Mutating a nanobody against a clostridial FMN-binding protein

The target is an FMN-binding protein from Clostridium, possibly a single domain of it. The site covers a stretch of beta strand and the helix beside it.

Target sequence: MIHNVKLSHLNDGVYSGEYKSGRWTNSVNVNIKDHKITKIHIVKDVIIKKDDVREKLFKKVIEKQNIDVDAISGATVTSKAYLKSIENALKK

Starting nanobody: EVQLLESGGGLVQPGGSLRLSCAASGRTSSIVPMGWFRQAPGKGREFVATIYWSTGITYYGDSVKGRFTISRDNSKNTAYLQMNSLRAEDTAVYYCAADESYLLDVDDSSLYDYWGQGTQVTVSS

Backbone model:
Amino acid sequence: MIHNVKLSHLNDGVYSGEYKSGRWTNSVNVNIKDHKITKIHIVKDVIIKKDDVREKLFKKVIEKQNIDVDAISGATVTSKAYLKSIENALKK
Amino acid sequence: EVQLLESGGGLVQPGGSLRLSCAASGRTSSIVPMGWFRQAPGKGREFVATIYWSTGITYYGDSVKGRFTISRDNSKNTAYLQMNSLRAEDTAVYYCAADESYLLDVDDSSLYDYWGQGTQVTVSS
Repeated sequence: MIHNVKLSHLNDGVYSGEYKSGRWTNSVNVNIKDHKITKIHIVKDVIIKKDDVREKLFKKVIEKQNIDVDAISGATVTSKAYLKSIENALKK
Repeated sequence: EVQLLESGGGLVQPGGSLRLSCAASGRTSSIVPMGWFRQAPGKGREFVATIYWSTGITYYGDSVKGRFTISRDNSKNTAYLQMNSLRAEDTAVYYCAADESYLLDVDDSSLYDYWGQGTQVTVSS
């Protein structure tokens, strides 16, 4: 389940998050500046990558400035795993 | 760490062509975008072009669209900038830049962590 993240409450910094789910385990660093996501960096990627799912998904997140985005077609589980890691980074 | 080394700069007449190379070394598997900025005397850094390593998707600054082409050779960990129809206004030090992250704005030089030392391109009659 993916929850909304309130960027307006986040100070500038680099936020780390992980989602543990077997082969979909992944971790990210997310840069925040002036209450915006400026970078998303994969620290540990999923074991089986599918097409350019990561780049397409991170583009959606950055363009919307929110994790409430549609999954990449054909990669729903992987998309949700990435979104959960981003959520975990930003909810702390 | 990623290290970047530019080459291919030089002196060329208006209308001419040059090809710049940026060779990456170190942790090259971590590169996500790789591209070029340029700086003319007395000016800030201007975005030229960026390529995303995985997808090959490219972005260009408005002043170079249609004249410059960015490309990559993954086997050599090298990005190329083919510069055609060069103008005096293209005179600058060209810097290769790269980062390990997907970026909000590829044209924002402050978002790139890795930089080369620059190569001079001079366009004069």

Structures and outcomes here are all computed, with each mutation's effect inferred from how a prediction rates the interface, and nothing is measured. Residues are numbered sequentially along each chain, without an antibody scheme. Each step is compared with the reference, the best design so far.

At the start, binder CDR3 lies along the target strand, where Y102 and L104 form backbone hydrogen bonds with target I40 and T38. Binder D99 and D113 form salt bridges with target K39, and CDR2 meets the helix at target D52 and E55.

The binder is first changed by Y52->F and S101->L. What follows for predicted binding is a large impairment. In the reference, Y52 rests on target E55 and S101 sits against target K39 and H41. The variant has no reliable pose, so its contacts cannot be read. Leucine may crowd the strand, though the lost tyrosine hydroxyl could also matter.

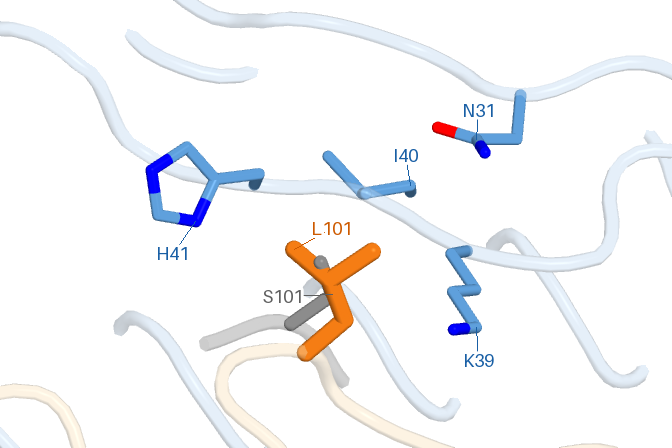
Binder S101->L near target K39, I40 and H41, with the old side chain gray, the new one orange and target residues blue. Here and below, any dashes link polar atoms that lie close in one sampled model; the text goes by what most predictions agree on, which may be fewer bonds.

Looking at S101->Y with L111->M, the computed verdict is strongly unfavorable. L111 normally lies against target K39 and hydrogen-bonds to it through the backbone. Methionine could in principle do both, whereas tyrosine is far bulkier than serine. The model cannot place this binder with confidence, and the two effects are not separated.

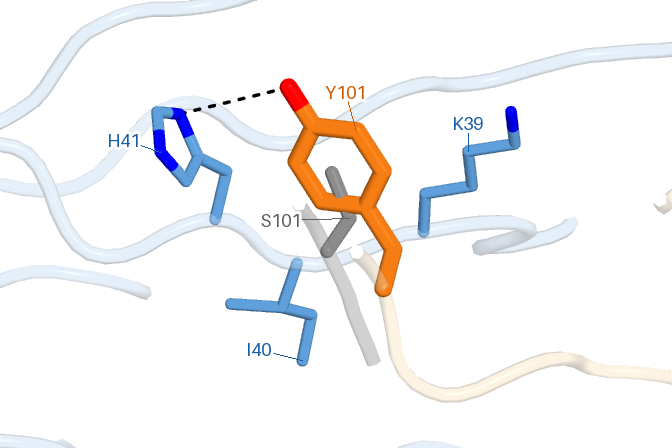
Binder S101->Y near target K39, I40 and H41.

If the binder is given S101->K and L103->R, it is predicted to bind much worse. Both original residues touch target K39, and the mutations put long, positive side chains beside that lysine. Repulsion and crowding are both plausible, but no dependable pose emerges to show either.

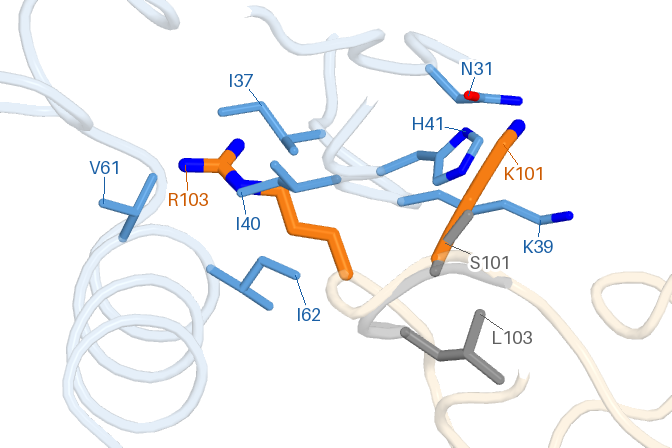
Binder S101->K and L103->R, overlaid on the reference pose, near target K39, H41 and I62.

Next come L111->W and D113->G. Predicted outcome: loss of affinity. Glycine cannot keep the salt bridge from D113 to target K39, and tryptophan adds bulk where L111 meets the same lysine. Either could explain why the pose becomes uncertain.

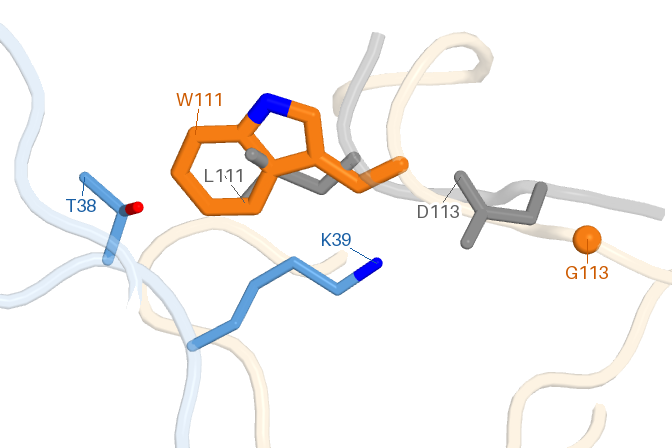
Binder L111->W and D113->G near target T38 and K39.

With D99->W and Y102->M, what follows is a severe impairment of modelled binding. The first mutation removes the other acidic partner of target K39. The second puts a flexible chain in place of the ring lying on target F58, K59 and I62. No trustworthy pose remains, and the blame cannot be divided.

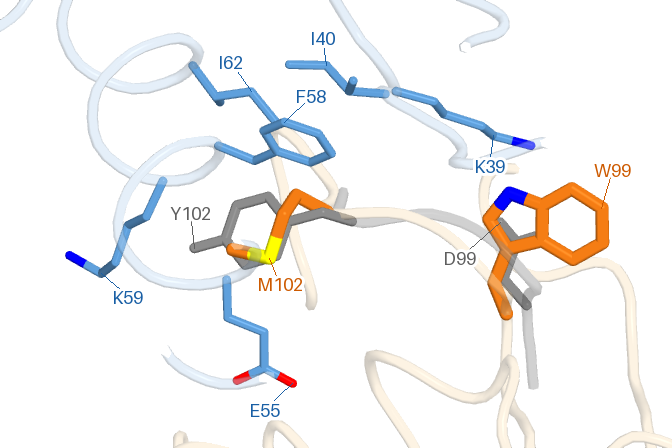
Binder D99->W and Y102->M near target K39, I40, F58, K59 and I62.

For S101->Y alone, the predicted verdict is strongly unfavorable. This mutation is enough to unsettle the pose without any change at 111. The likely reading is that the space against target K39 and H41 holds a serine but not an aromatic ring.

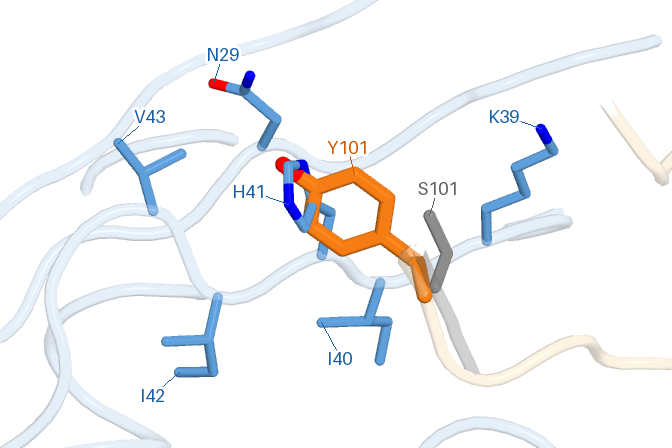
Binder S101->Y, overlaid on the reference pose, near target K39, I40 and H41.

Given Y59->W and L104->Y, the binder is predicted to bind worse. Binder Y59, in CDR2, only grazes target K59, while L104 fits against target T38 and I62. A rigid ring at 104 might disturb the backbone pairing with the strand, but the pose is unresolved and the tryptophan may contribute.

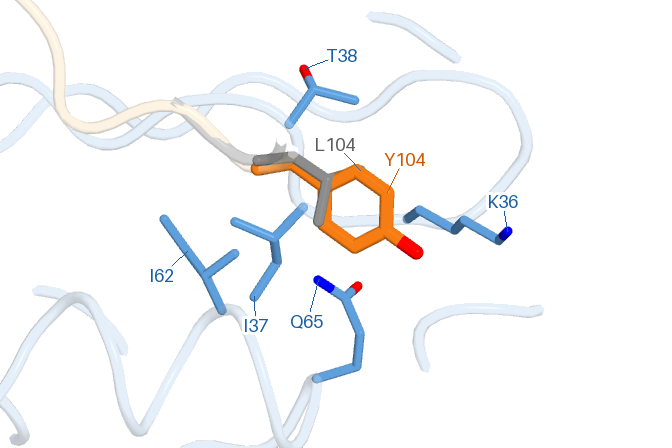
Binder L104->Y near target K36, T38, I62 and Q65.

The next step makes T55->L and Y102->F. Predicted outcome: a large gain of affinity. Binder L55 gives up the threonine's hydrogen bond to target E55 but lies across D52, E55 and now K56, probably using the nonpolar stems of these charged side chains. F102 keeps the backbone bond to target I40 and the packing on F58, K59 and I62, a largely hydrophobic patch that may suit a ring without a hydroxyl. Elsewhere, binder L104 reaches target K36, while Y52 and E100 lose their packing on target E55 and H41. The credit belongs to the pair, and both mutations enter the reference.

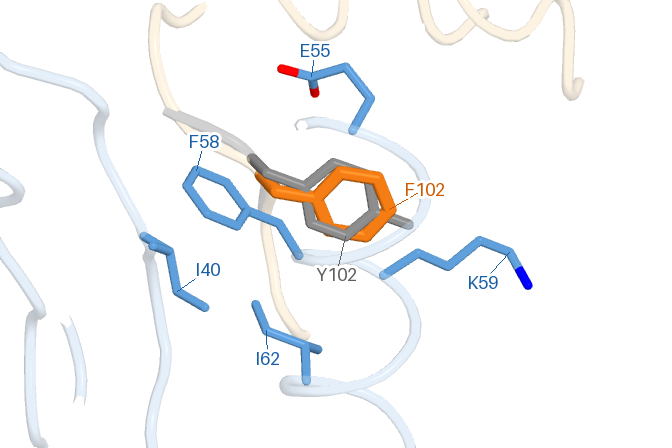
Binder Y102->F near target I40, E55, F58, K59 and I62.

The new reference is changed by L55->T and L103->N, and expected binding is badly impaired. Threonine returns to the position facing the target helix, and polar asparagine replaces the leucine against target K39. Both reduce nonpolar surface, a possible cause, though the model settles on no clear pose.

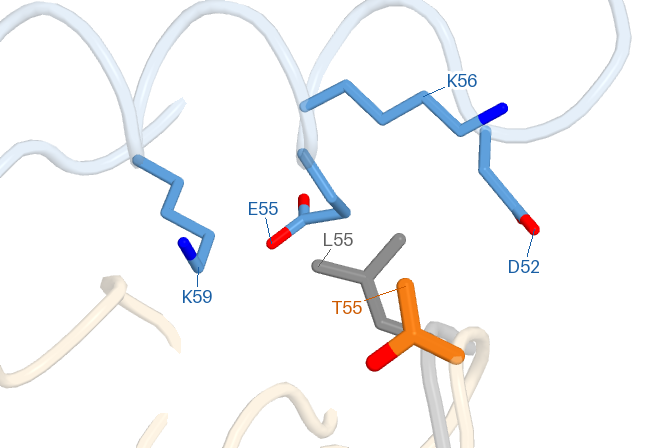
Binder L55->T, overlaid on the reference pose, near target D52, E55, K56 and K59.

Looking at S54->K with D113->W, the computed verdict is strongly unfavorable. Binder S54 hardly reaches target D52 and E55, and the lysine does come to rest on E55. W113, however, makes no consistent contact, and the salt bridge to target K39 is gone. That loss is the more obvious suspect, though it is not isolated.

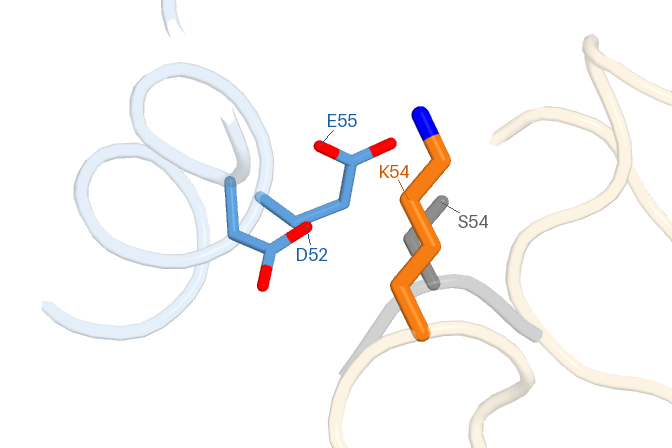
Binder S54->K near target D52 and E55.

If the binder receives L55->S and L111->P, it is expected to bind much worse. Serine offers little to cover target D52, E55 and K56. Proline restricts the CDR3 backbone just where it hydrogen-bonds to target K39. With no credible pose, both explanations stay open.

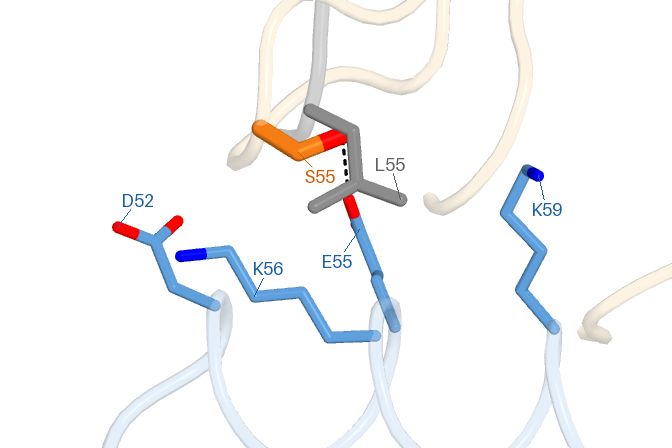
Binder L55->S near target D52, E55, K56 and K59.

Next are S54->A and L104->K. Predicted outcome: gain of affinity. Binder A54 now touches target D51, and E100 regains its packing on target H41. K104 keeps the leucine's contacts with target K36, T38 and I62, including the backbone bond to T38. Its hydrocarbon stem presumably stands in for leucine while the charged tip stays in water. Neither mutation is tested alone, and both are carried forward.

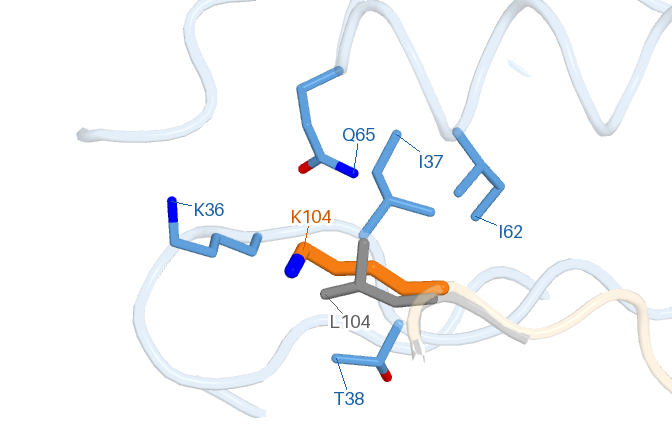
Binder L104->K near target K36, T38, I62 and Q65.

The binder is then changed by E100->N and F102->D, which brings a large impairment of predicted binding. In the reference, E100 lies on target H41 with a backbone hydrogen bond, and F102 covers target E55, F58, K59 and I62. A short, charged aspartate seems ill suited to that patch, but the pose is indeterminate and asparagine may share the blame.

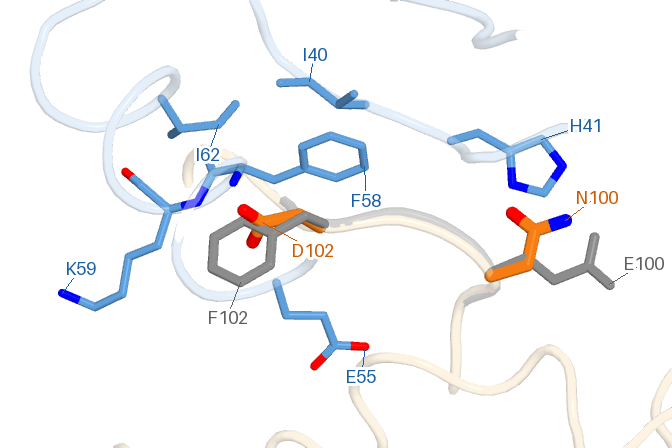
Binder E100->N and F102->D, overlaid on the reference pose, near target H41, E55, F58 and I62.

For F102->Y with K104->H, the modelled verdict is strongly unfavorable. The backbone bonds to the strand survive, but Y102 loses target K59 and I62, and H104 loses target K36. Binder Y52 and A54 pick up contacts with target E55. This suggests a shifted fit in which new CDR2 contacts do not make up for poorer CDR3 packing.

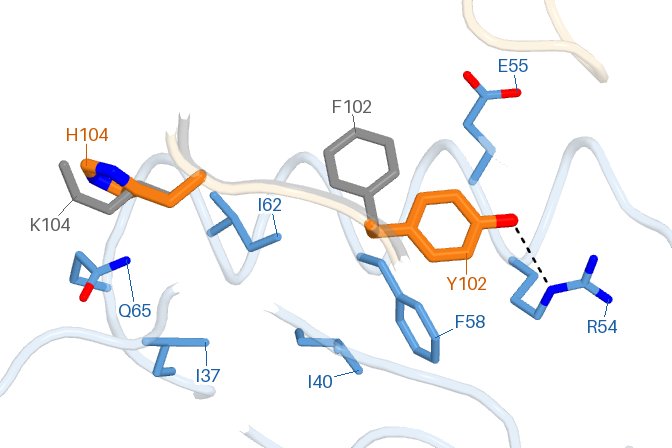
Binder F102->Y and K104->H near target I40, E55, F58 and I62.

Given only S101->T, the binder is predicted to bind much worse. One added methyl group at the position facing target K39 and H41 leaves the model without a firm pose. The space appears tight enough that even a small branched side chain is too much.

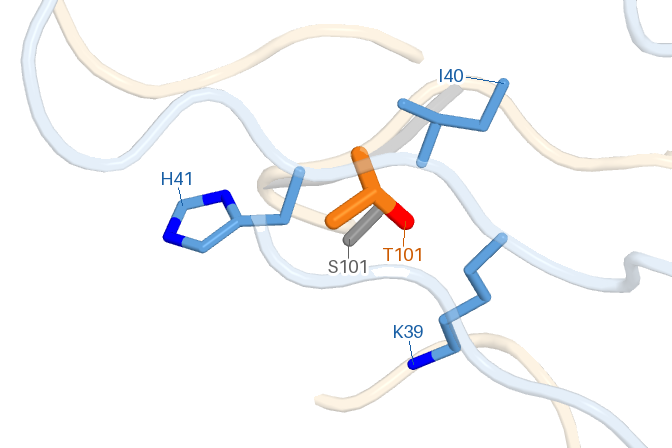
Binder S101->T, overlaid on the reference pose, near target K39, I40 and H41.

The next mutation is E100->Y. Predicted outcome: gain of affinity. Tyrosine still packs on target H41, although the backbone hydrogen bond seen with glutamate drops out. A broad ring may simply be a better surface against histidine. Here the gain belongs to one mutation, and Y100 joins the reference.

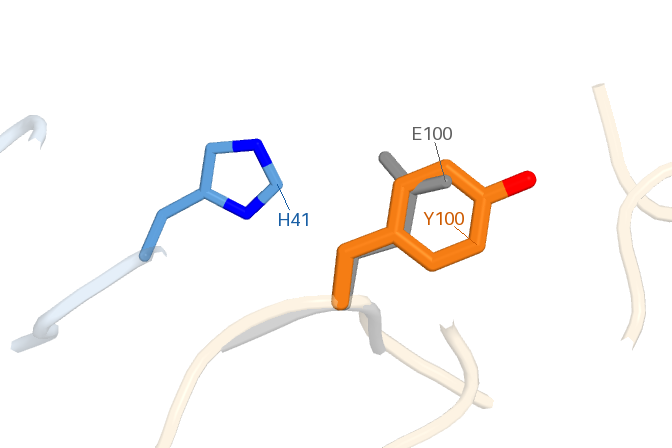
Binder E100->Y beside target H41.

With F102->Y and L111->E, what follows for computed binding is a large impairment. Both residues keep their predecessors' contacts, and E111 forms no salt bridge with target K39. CDR2 even adds contacts with target E55, so the contacts do not explain the result. Tyrosine at 102 has now accompanied two large losses, which hints at a cost for its hydroxyl, but each time another mutation is present.

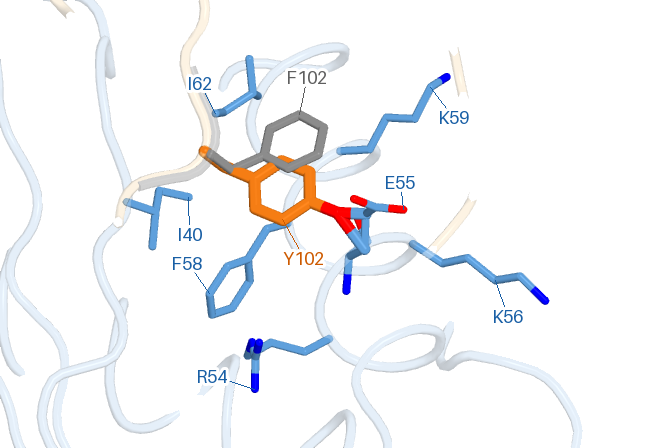
Binder F102->Y near target I40, E55, F58, K59 and I62.

Looking at Y52->R with S101->A, the predicted verdict is neutral. Binder Y52 is by now only at the fringe of target E55, and arginine finds no lasting partner. A101 packs on target K39 and H41 as serine does, suggesting that small size matters more here than the hydroxyl. Binder A54 gains target E55 and K104 loses target K36. The reference is unchanged.

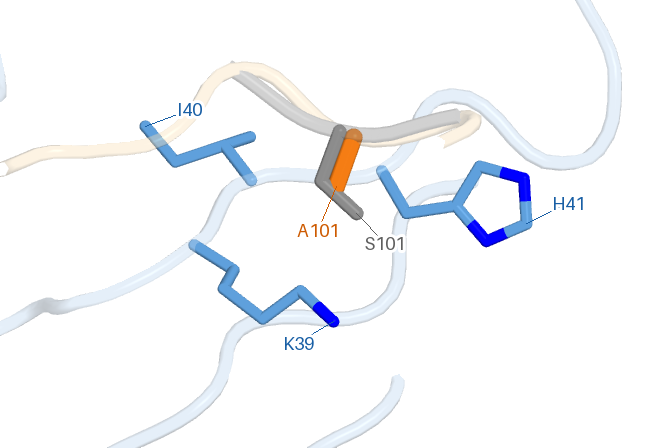
Binder S101->A near target K39, I40 and H41.

If the binder is given F102->L, it is expected to bind about as well as before. Leucine keeps the backbone bond to target I40 and the packing on E55, F58, K59 and I62. The patch seems to need nonpolar bulk, which does not have to be aromatic. The reference keeps F102.

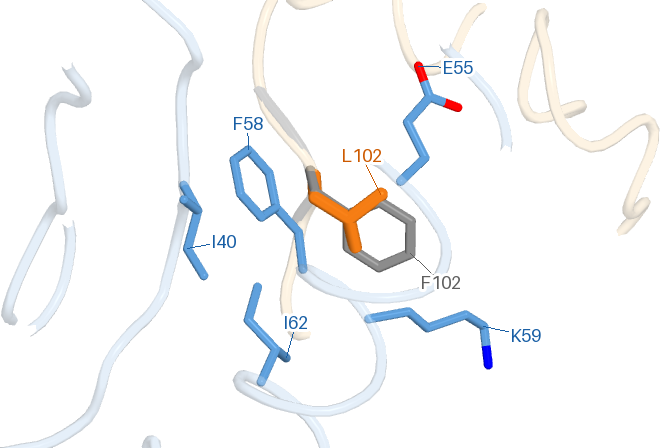
Binder F102->L near target I40, E55, F58, K59 and I62.

The best design overall carries S54->A, T55->L, E100->Y, Y102->F and L104->K. It is predicted to bind far better than the start, with a confidently modelled interface in which binder V32 and I57 also touch target E55 and K59.

Final nanobody: EVQLLESGGGLVQPGGSLRLSCAASGRTSSIVPMGWFRQAPGKGREFVATIYWALGITYYGDSVKGRFTISRDNSKNTAYLQMNSLRAEDTAVYYCAADYSFLKDVDDSSLYDYWGQGTQVTVSS

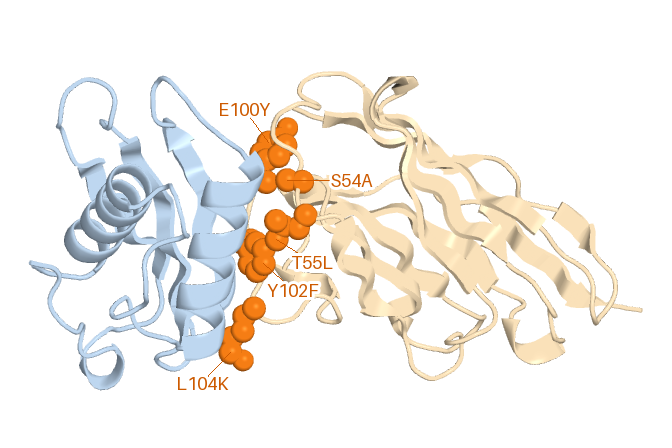
The final complex, with the target pale blue, the binder pale orange and the side chains that differ from the start as orange spheres.

For this target, the predictions favor a CDR3 that pairs with the strand, through backbone bonds from binder 102 and 104 to target I40 and T38. Position 101 needs to be very small, serine or probably alanine, since even threonine fares badly. Position 102 suits phenylalanine or leucine against target F58, K59 and I62, while aspartate and a return to tyrosine appear only in poorer variants. Tyrosine at 100 suits target H41, and lysine or leucine at 104 fits along target T38 and I62.

Target K39 is held by acidic D99 and D113 and nonpolar L103 and L111 on the binder. Every variant altering one of them loses predicted affinity, though always with a second mutation, so they are safest left alone. On the helix, the predictions favor leucine at binder 55 with alanine at 54, both found in paired mutations. The main things to avoid are bulk at 101, small polar residues at 55 or 102, and loss of the salt bridges to target K39.